The binder covers an exposed edge of a β-sheet, with its neighboring loops, on a putative ATP-dependent zinc protease domain-containing protein from Flavobacteriia. This surface mixes hydrophobic side chains with many acidic ones and a few basic ones. Every structure and every effect on binding described here is computed rather than measured.

The target sequence is MEVKQKKIIGRKDIISFPSFELEHVPVKIDSGAYSSSMHCQSIEIIEFGNKAQLRVVFLDKEIKGYTGKEVVFDEFKTKTVKSSNGIAQERFFVKGTASLFGESFETVFSLTERTGLRNPILLGRRLLNKRFLIDTAKTNCSYKYENK

The starting design, a 74-residue minibinder, is QPALTAEEMKRRARALAERAYRRGMVDRREYRRLRREIERLDAEPEDGPVRRFRFRDPEAGERLFEISRALRAQ

Folding the sequences together gives this model.
Amino acid sequence: MEVKQKKIIGRKDIISFPSFELEHVPVKIDSGAYSSSMHCQSIEIIEFGNKAQLRVVFLDKEIKGYTGKEVVFDEFKTKTVKSSNGIAQERFFVKGTASLFGESFETVFSLTERTGLRNPILLGRRLLNKRFLIDTAKTNCSYKYENK
Amino acid sequence: QPALTAEEMKRRARALAERAYRRGMVDRREYRRLRREIERLDAEPEDGPVRRFRFRDPEAGERLFEISRALRAQ
Repeated sequence: MEVKQKKIIGRKDIISFPSFELEHVPVKIDSGAYSSSMHCQSIEIIEFGNKAQLRVVFLDKEIKGYTGKEVVFDEFKTKTVKSSNGIAQERFFVKGTASLFGESFETVFSLTERTGLRNPILLGRRLLNKRFLIDTAKTNCSYKYENK
Repeated sequence: QPALTAEEMKRRARALAERAYRRGMVDRREYRRLRREIERLDAEPEDGPVRRFRFRDPEAGERLFEISRALRAQ
């Protein structure tokens, strides 16, 4: 039986998401959330009979790594969630790849229109579990690892 | 970037259909049929930045879906 020491990830980082064509974007590590989330400038649905496409522009102009490019998803999931007022809202989920410590990790991202651009991308436990120890005193651990 | 309007989405769909025709993916009769359905595109925005667009004929919609996937795979 091999005891493998998990890499240490800090409270925030700068990483890439190749499947979303995003490079060196700011992320926050959020152990309080199961699913990762990503702010989107726009989310558009085109229904093609019994099929649908989700068309997404990630982030916003003020955020480093913003491309303005439309990324198309032929596969996505929706979930209806209630807001605090009981009003139903659709939430969209897509698979994507995050690049961390020179490795690629596939996970699921919920897509949101988040106000407050300080933390547009949150990495949740679905990505973090069994892979990393979190040291809240550190930052940019993956970025430093990849640029040494 | 401004949110997509119905007219902008129609313009994109027209371009998609034209590319398919030029590449021989659809013949002239099918191309004309797709163009007609594109002009009937429904654009009913829900709230905020999430926009919803719908083709009224499901078969035409599915054909355009197939075309979109095939052209993006190249």

The binder's strand runs along the sheet edge, where its R51, F53 and F55 make backbone hydrogen bonds with target I43, I45 and E47. Its first helix reaches target I46 and E70, and its third helix lies across target F48, Q53 and D74. Each trial modifies the running best, which is initially this design.

Trial 1 makes the replacement F65V in the binder's third helix, and it is computed to be unfavorable. The phenylalanine rests against target F48, K51 and D74. Valine is probably too short to span that patch, but the variant cannot be placed reliably on the target, so its contacts are unknown.

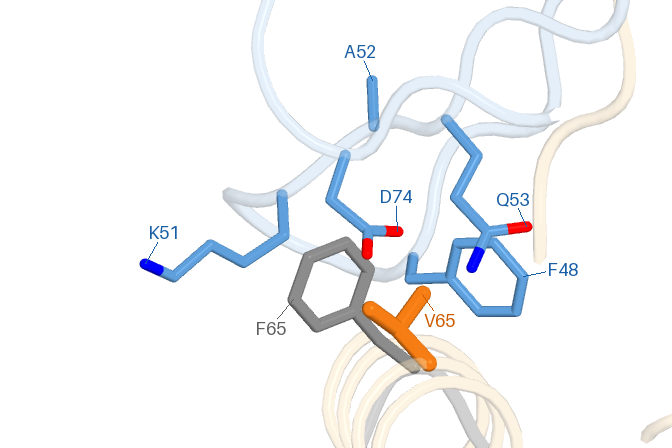
F65V is laid onto the earlier design's pose near target F48, K51 and D74, with the old side chain gray, the new one orange and target residues blue. In every panel, a dashed line is a polar contact in that particular model; the description keeps to bonds found in a majority of the models.

Trial 2, F53R in the binder's strand, underperforms in silico. Besides its backbone bonds, F53 sets its ring against target E44 and I46. The arginine variant has no dependable modelled position. A flexible, charged side chain plausibly makes a poor cover for isoleucine, even with a glutamate nearby.

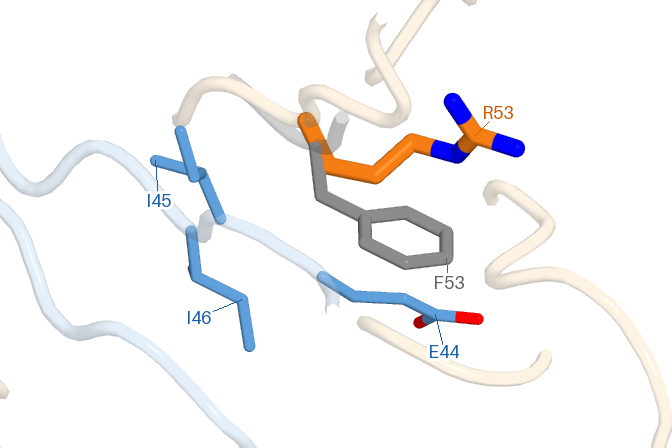
F53R is shown beside target E44, I45 and I46.

Trial 3 introduces V50T in the same strand and gives a better predicted binder. Valine contacts target I43 and F92. Threonine, similar in shape but bearing a hydroxyl, keeps both and adds target I45, while binder R51 loses its backbone bond to target I43 in this model. This mixed exchange does not clearly explain the gain. T50 is carried forward.

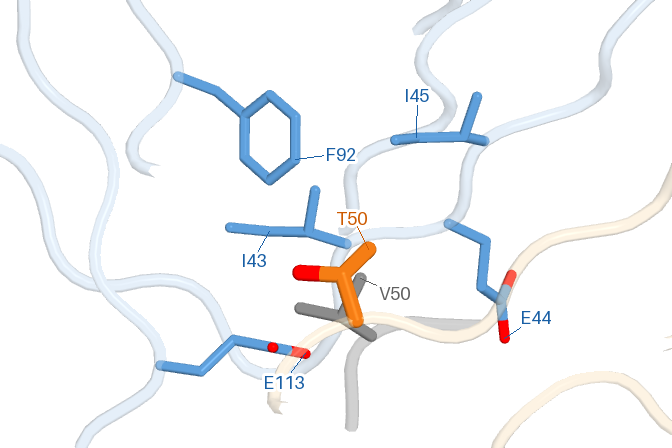
V50T appears with target I43, I45 and F92.

Trial 4, A13F in the first helix, is predicted to be helpful. Alanine makes no consistent contact with the target, whereas phenylalanine reaches target I46 and F48. Binder F55 already touches both, so the added ring probably extends a hydrophobic cluster and shields more of it from water. F13 joins the running best.

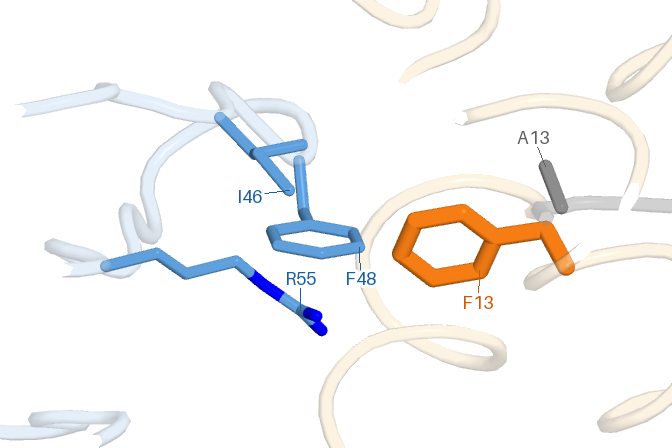
A13F is drawn with target I46, F48 and R55.

Trial 5 tries F53Y, which scores about level with the running best. Tyrosine preserves the ring contacts with target E44 and I46 and the backbone bonds with I45 and E47. Set beside the arginine result, this suggests that the ring matters and a hydroxyl adds little. The binder keeps F53.

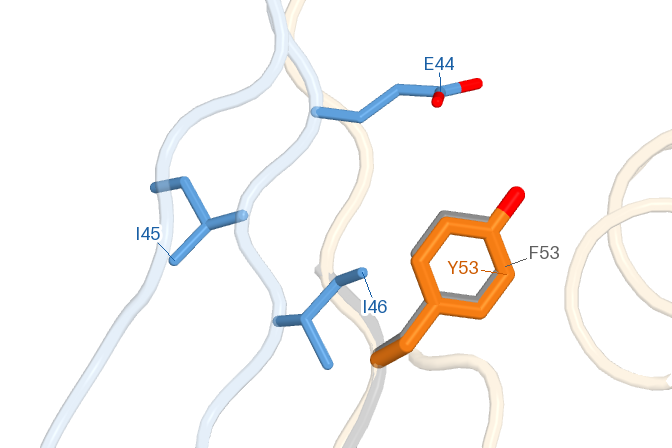
F53Y is shown against target E44, I45 and I46.

Trial 6, E62I in the third helix, is predicted to be harmless but brings no gain. Glutamate hydrogen-bonds to target N50, while isoleucine only grazes target F48, N50 and K51. The lost bond seems to be worth little, as is common where water competes for the same groups. E62 stays.

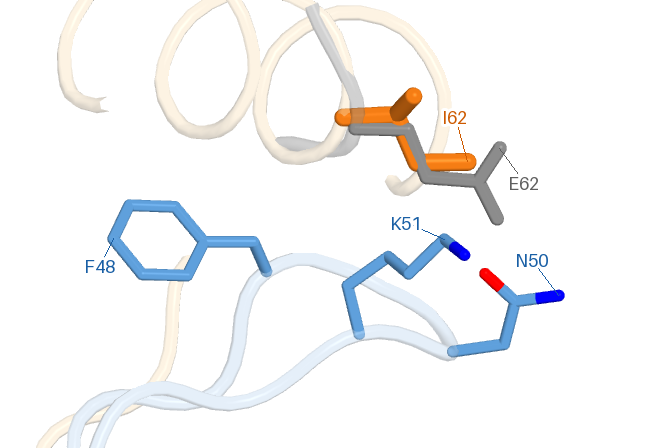
E62I appears near target F48, N50 and K51.

Trial 7 combines E62D and F65Y, and the pair is computed to be roughly neutral. Aspartate keeps a hydrogen bond to target N50, lies against that residue and also bonds to its backbone. Tyrosine touches target F48, K51, Q53 and D74, just as phenylalanine does in the running best. Binder T50 also gains a hydrogen bond to target E113. Additional contacts evidently need not improve a prediction, and neither replacement is kept.

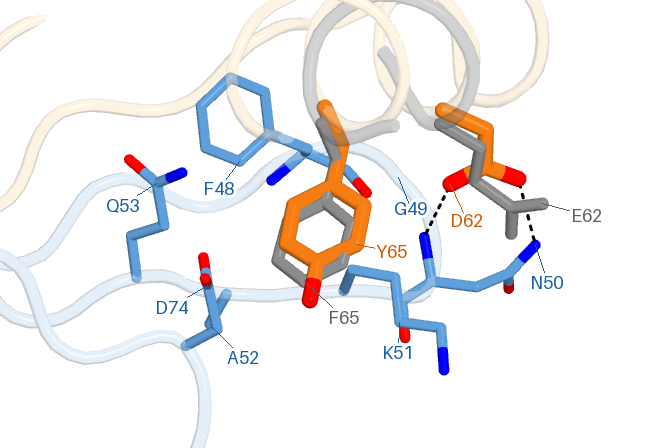
F65Y and E62D are drawn with target F48, N50, K51, Q53 and D74.

Trial 8 places P49Y in the loop before the binder's strand and performs about the same in silico. Proline touches target E113, and tyrosine touches both E113 and I43. Elsewhere, binder F65 loses contact with target Q53. The extra bulk offers no evident net benefit, so it is not adopted.

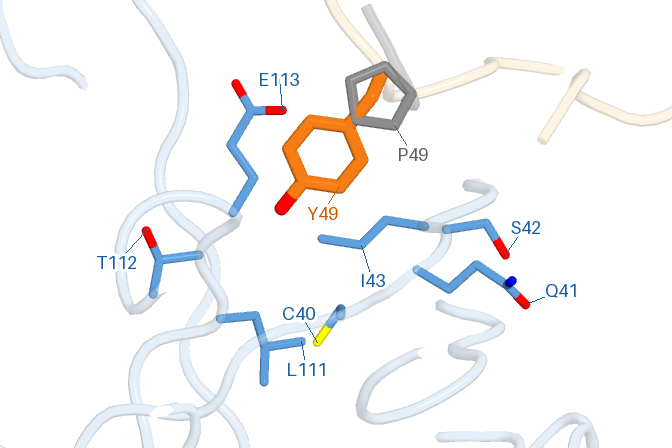
P49Y is shown with target Q41, I43 and E113.

Trial 9, R51L in the strand, scores below the running best. Both residues make the same backbone bonds with target I43 and I45, and the only contact lost is between binder F65 and target Q53, as in the neutral trial 8. The contacts therefore leave this result unexplained, although arginine's charge may suit the acidic surroundings.

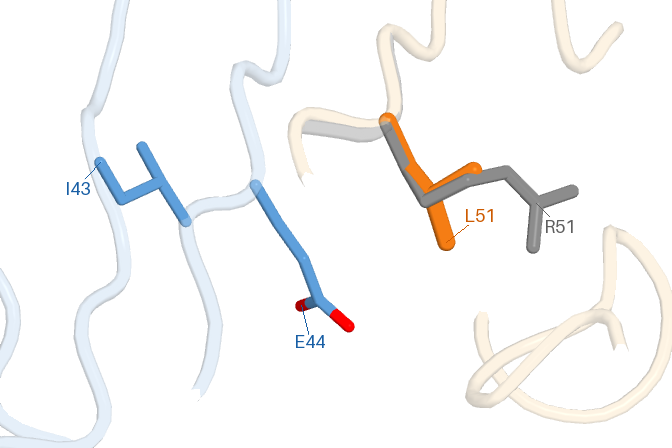
R51L appears beside target I43 and E44.

Trial 10 pairs P49G with F65L and yields a poorer predicted binder. Where proline rests against target E113, glycine only brushes E113 and I43. Leucine retains target F48, K51 and Q53 but loses D74, and binder R51 picks up target E44. A looser loop or the missing ring could be responsible, and the trial cannot separate them.

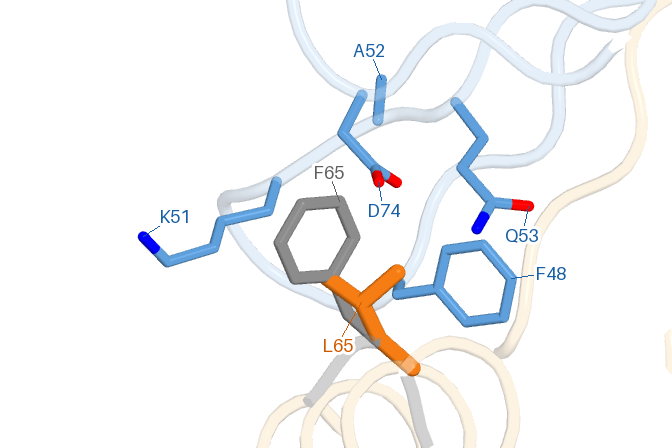
F65L is drawn among target F48, K51, Q53 and D74.

Trial 11, F55Q just past the binder's strand, is predicted to be very harmful. F55 lies against target I46 and F48 while its backbone bonds to target E47. With glutamine, no trustworthy arrangement of the complex emerges. Glutamine could in principle make the same backbone bond, so the likely cause is the exchange of a ring for a polar amide within the hydrophobic cluster.

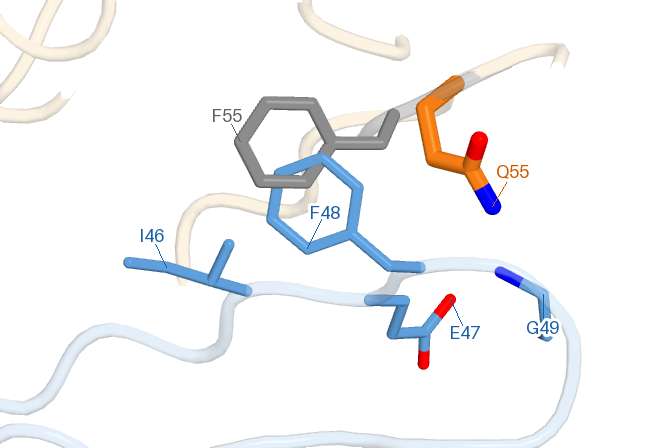
F55Q is shown with target I46, E47 and F48.

Trial 12 makes R12E in the first helix and P49R in the loop, and the variant outperforms the running best in silico. Binder R12 forms a salt bridge with target E70 but sits close to the like-charged target R55. Glutamate reverses this arrangement, pairing with R55 while lying near E70. At position 49, arginine keeps proline's contact with target E113 and adds a salt bridge to it, plus a hydrogen bond to the backbone of target Q41.

Elsewhere, binder E62 gains contact with target K51, while binder L4 and F65 lose their packing against target E44 and Q53, respectively. Better charge matching is a reasonable explanation, though neither replacement can be credited alone. Both are carried forward.

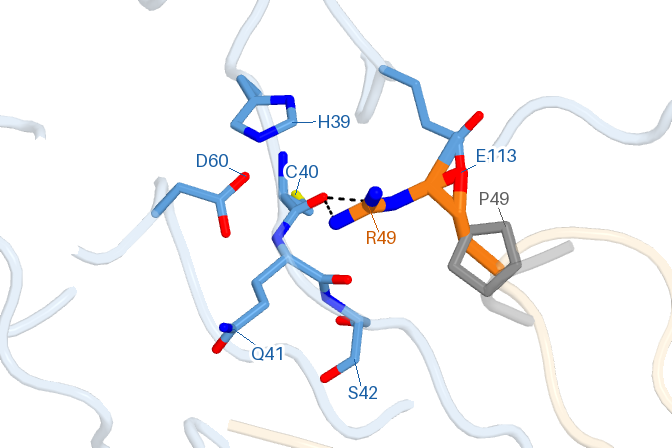
P49R appears with target Q41, D60 and E113.

Trial 13 repeats F53Y on the updated design, and it again scores about even. Either ring contacts target E44 and I46, and the backbone pairing is unchanged. The hydroxyl is thus tolerated in two backgrounds, and F53 remains.

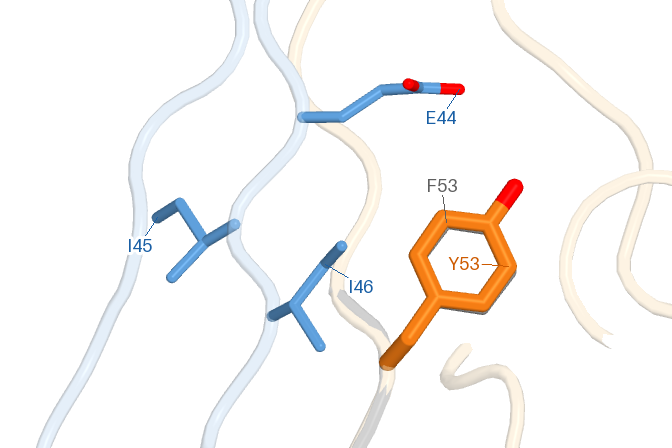
F53Y is drawn next to target E44, I45 and I46.

Trial 14, F13H with R49E, is computed to be unfavorable. Histidine keeps target F48 and bonds to the backbone of target E47, but gives up I46. Glutamate loses arginine's links to target Q41 and E113 and finds no steady partner, perhaps because E113 repels it. Binder R51 also loses its backbone bond to target I43, and binder F53 its contact with target E44. Either replacement, or both, could account for the decline.

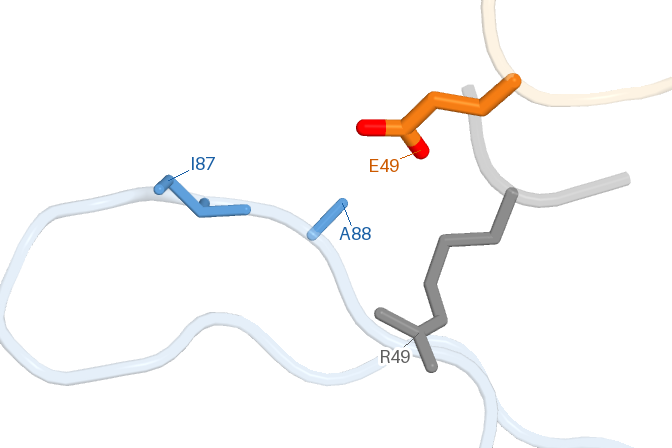
R49E is shown with target I87 and A88, with the old binder laid onto the new pose.

Trial 15 puts R54F in the strand and underperforms in silico. Arginine lies along target E47 and forms a salt bridge with it, whereas phenylalanine scarcely reaches it. This position faces a carboxylate, so a ring probably has nothing to offer in place of the lost charge pair.

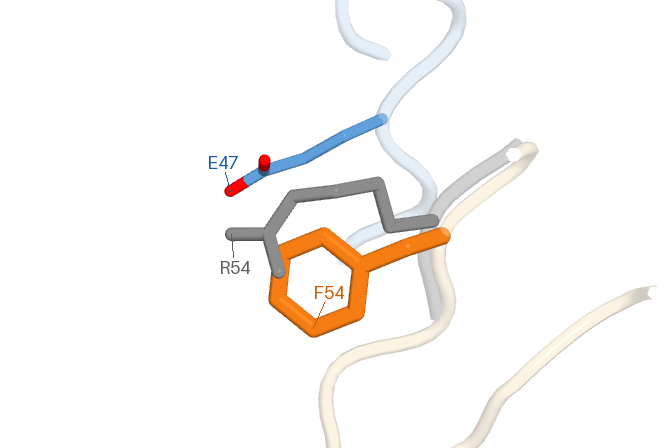
R54F appears opposite target E47.

Trial 16 returns to F65V, which scores below the running best. Of phenylalanine's partners, target F48, K51 and D74, valine retains only F48. Other contacts shift too: binder F13 leaves target F48, binder F53 leaves target I46, and binder E62 loses its bond to the backbone of target N50. New contacts from binder L4, P58 and E62 apparently do not compensate. The large ring may help seat the whole interface.

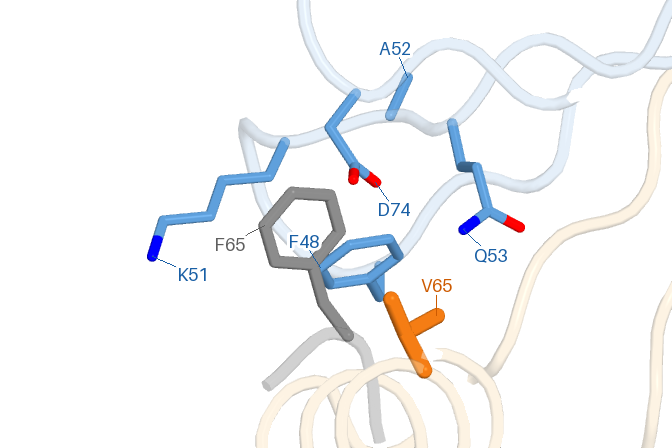
F65V is drawn with target F48, K51, Q53 and D74.

The overall best is the design from trial 12, which carries R12E, A13F, P49R and V50T and is a far better predicted binder than the start. Its interface is modelled with confidence.

Its sequence is QPALTAEEMKREFRALAERAYRRGMVDRREYRRLRREIERLDAEPEDGRTRRFRFRDPEAGERLFEISRALRAQ

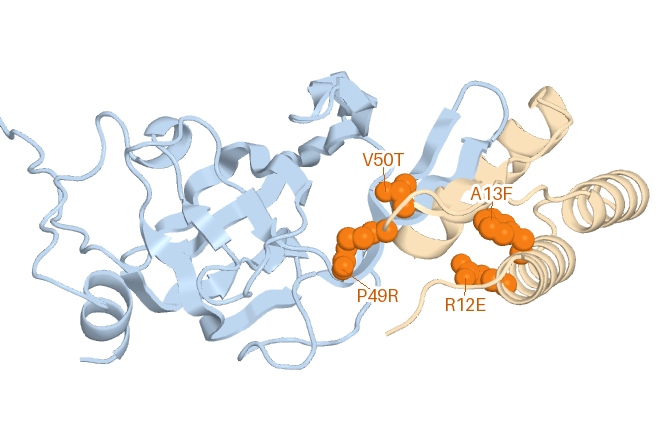
The final complex shows the target in pale blue and the binder in pale orange, with side chains that differ from the start as orange spheres.

Against this target, the predictions favor a strand that pairs with the backbone of target I43, I45 and E47, together with aromatic side chains gathered around target I46 and F48. Binder positions 13, 53, 55 and 65 supply those rings. Phenylalanine suits all of them, and tyrosine is tolerated at 53 and, at least alongside E62D, at 65.

Around this cluster, they favor arginine at binder positions 51 and 54, threonine at 50, and the combination of R49 facing target E113 with E12 facing target R55. Binder position 62 appears permissive. They disfavor valine at 65, arginine at 53, hydrophobic replacements for the arginines at 51 and 54, and above all a polar glutamine in place of the ring at 55.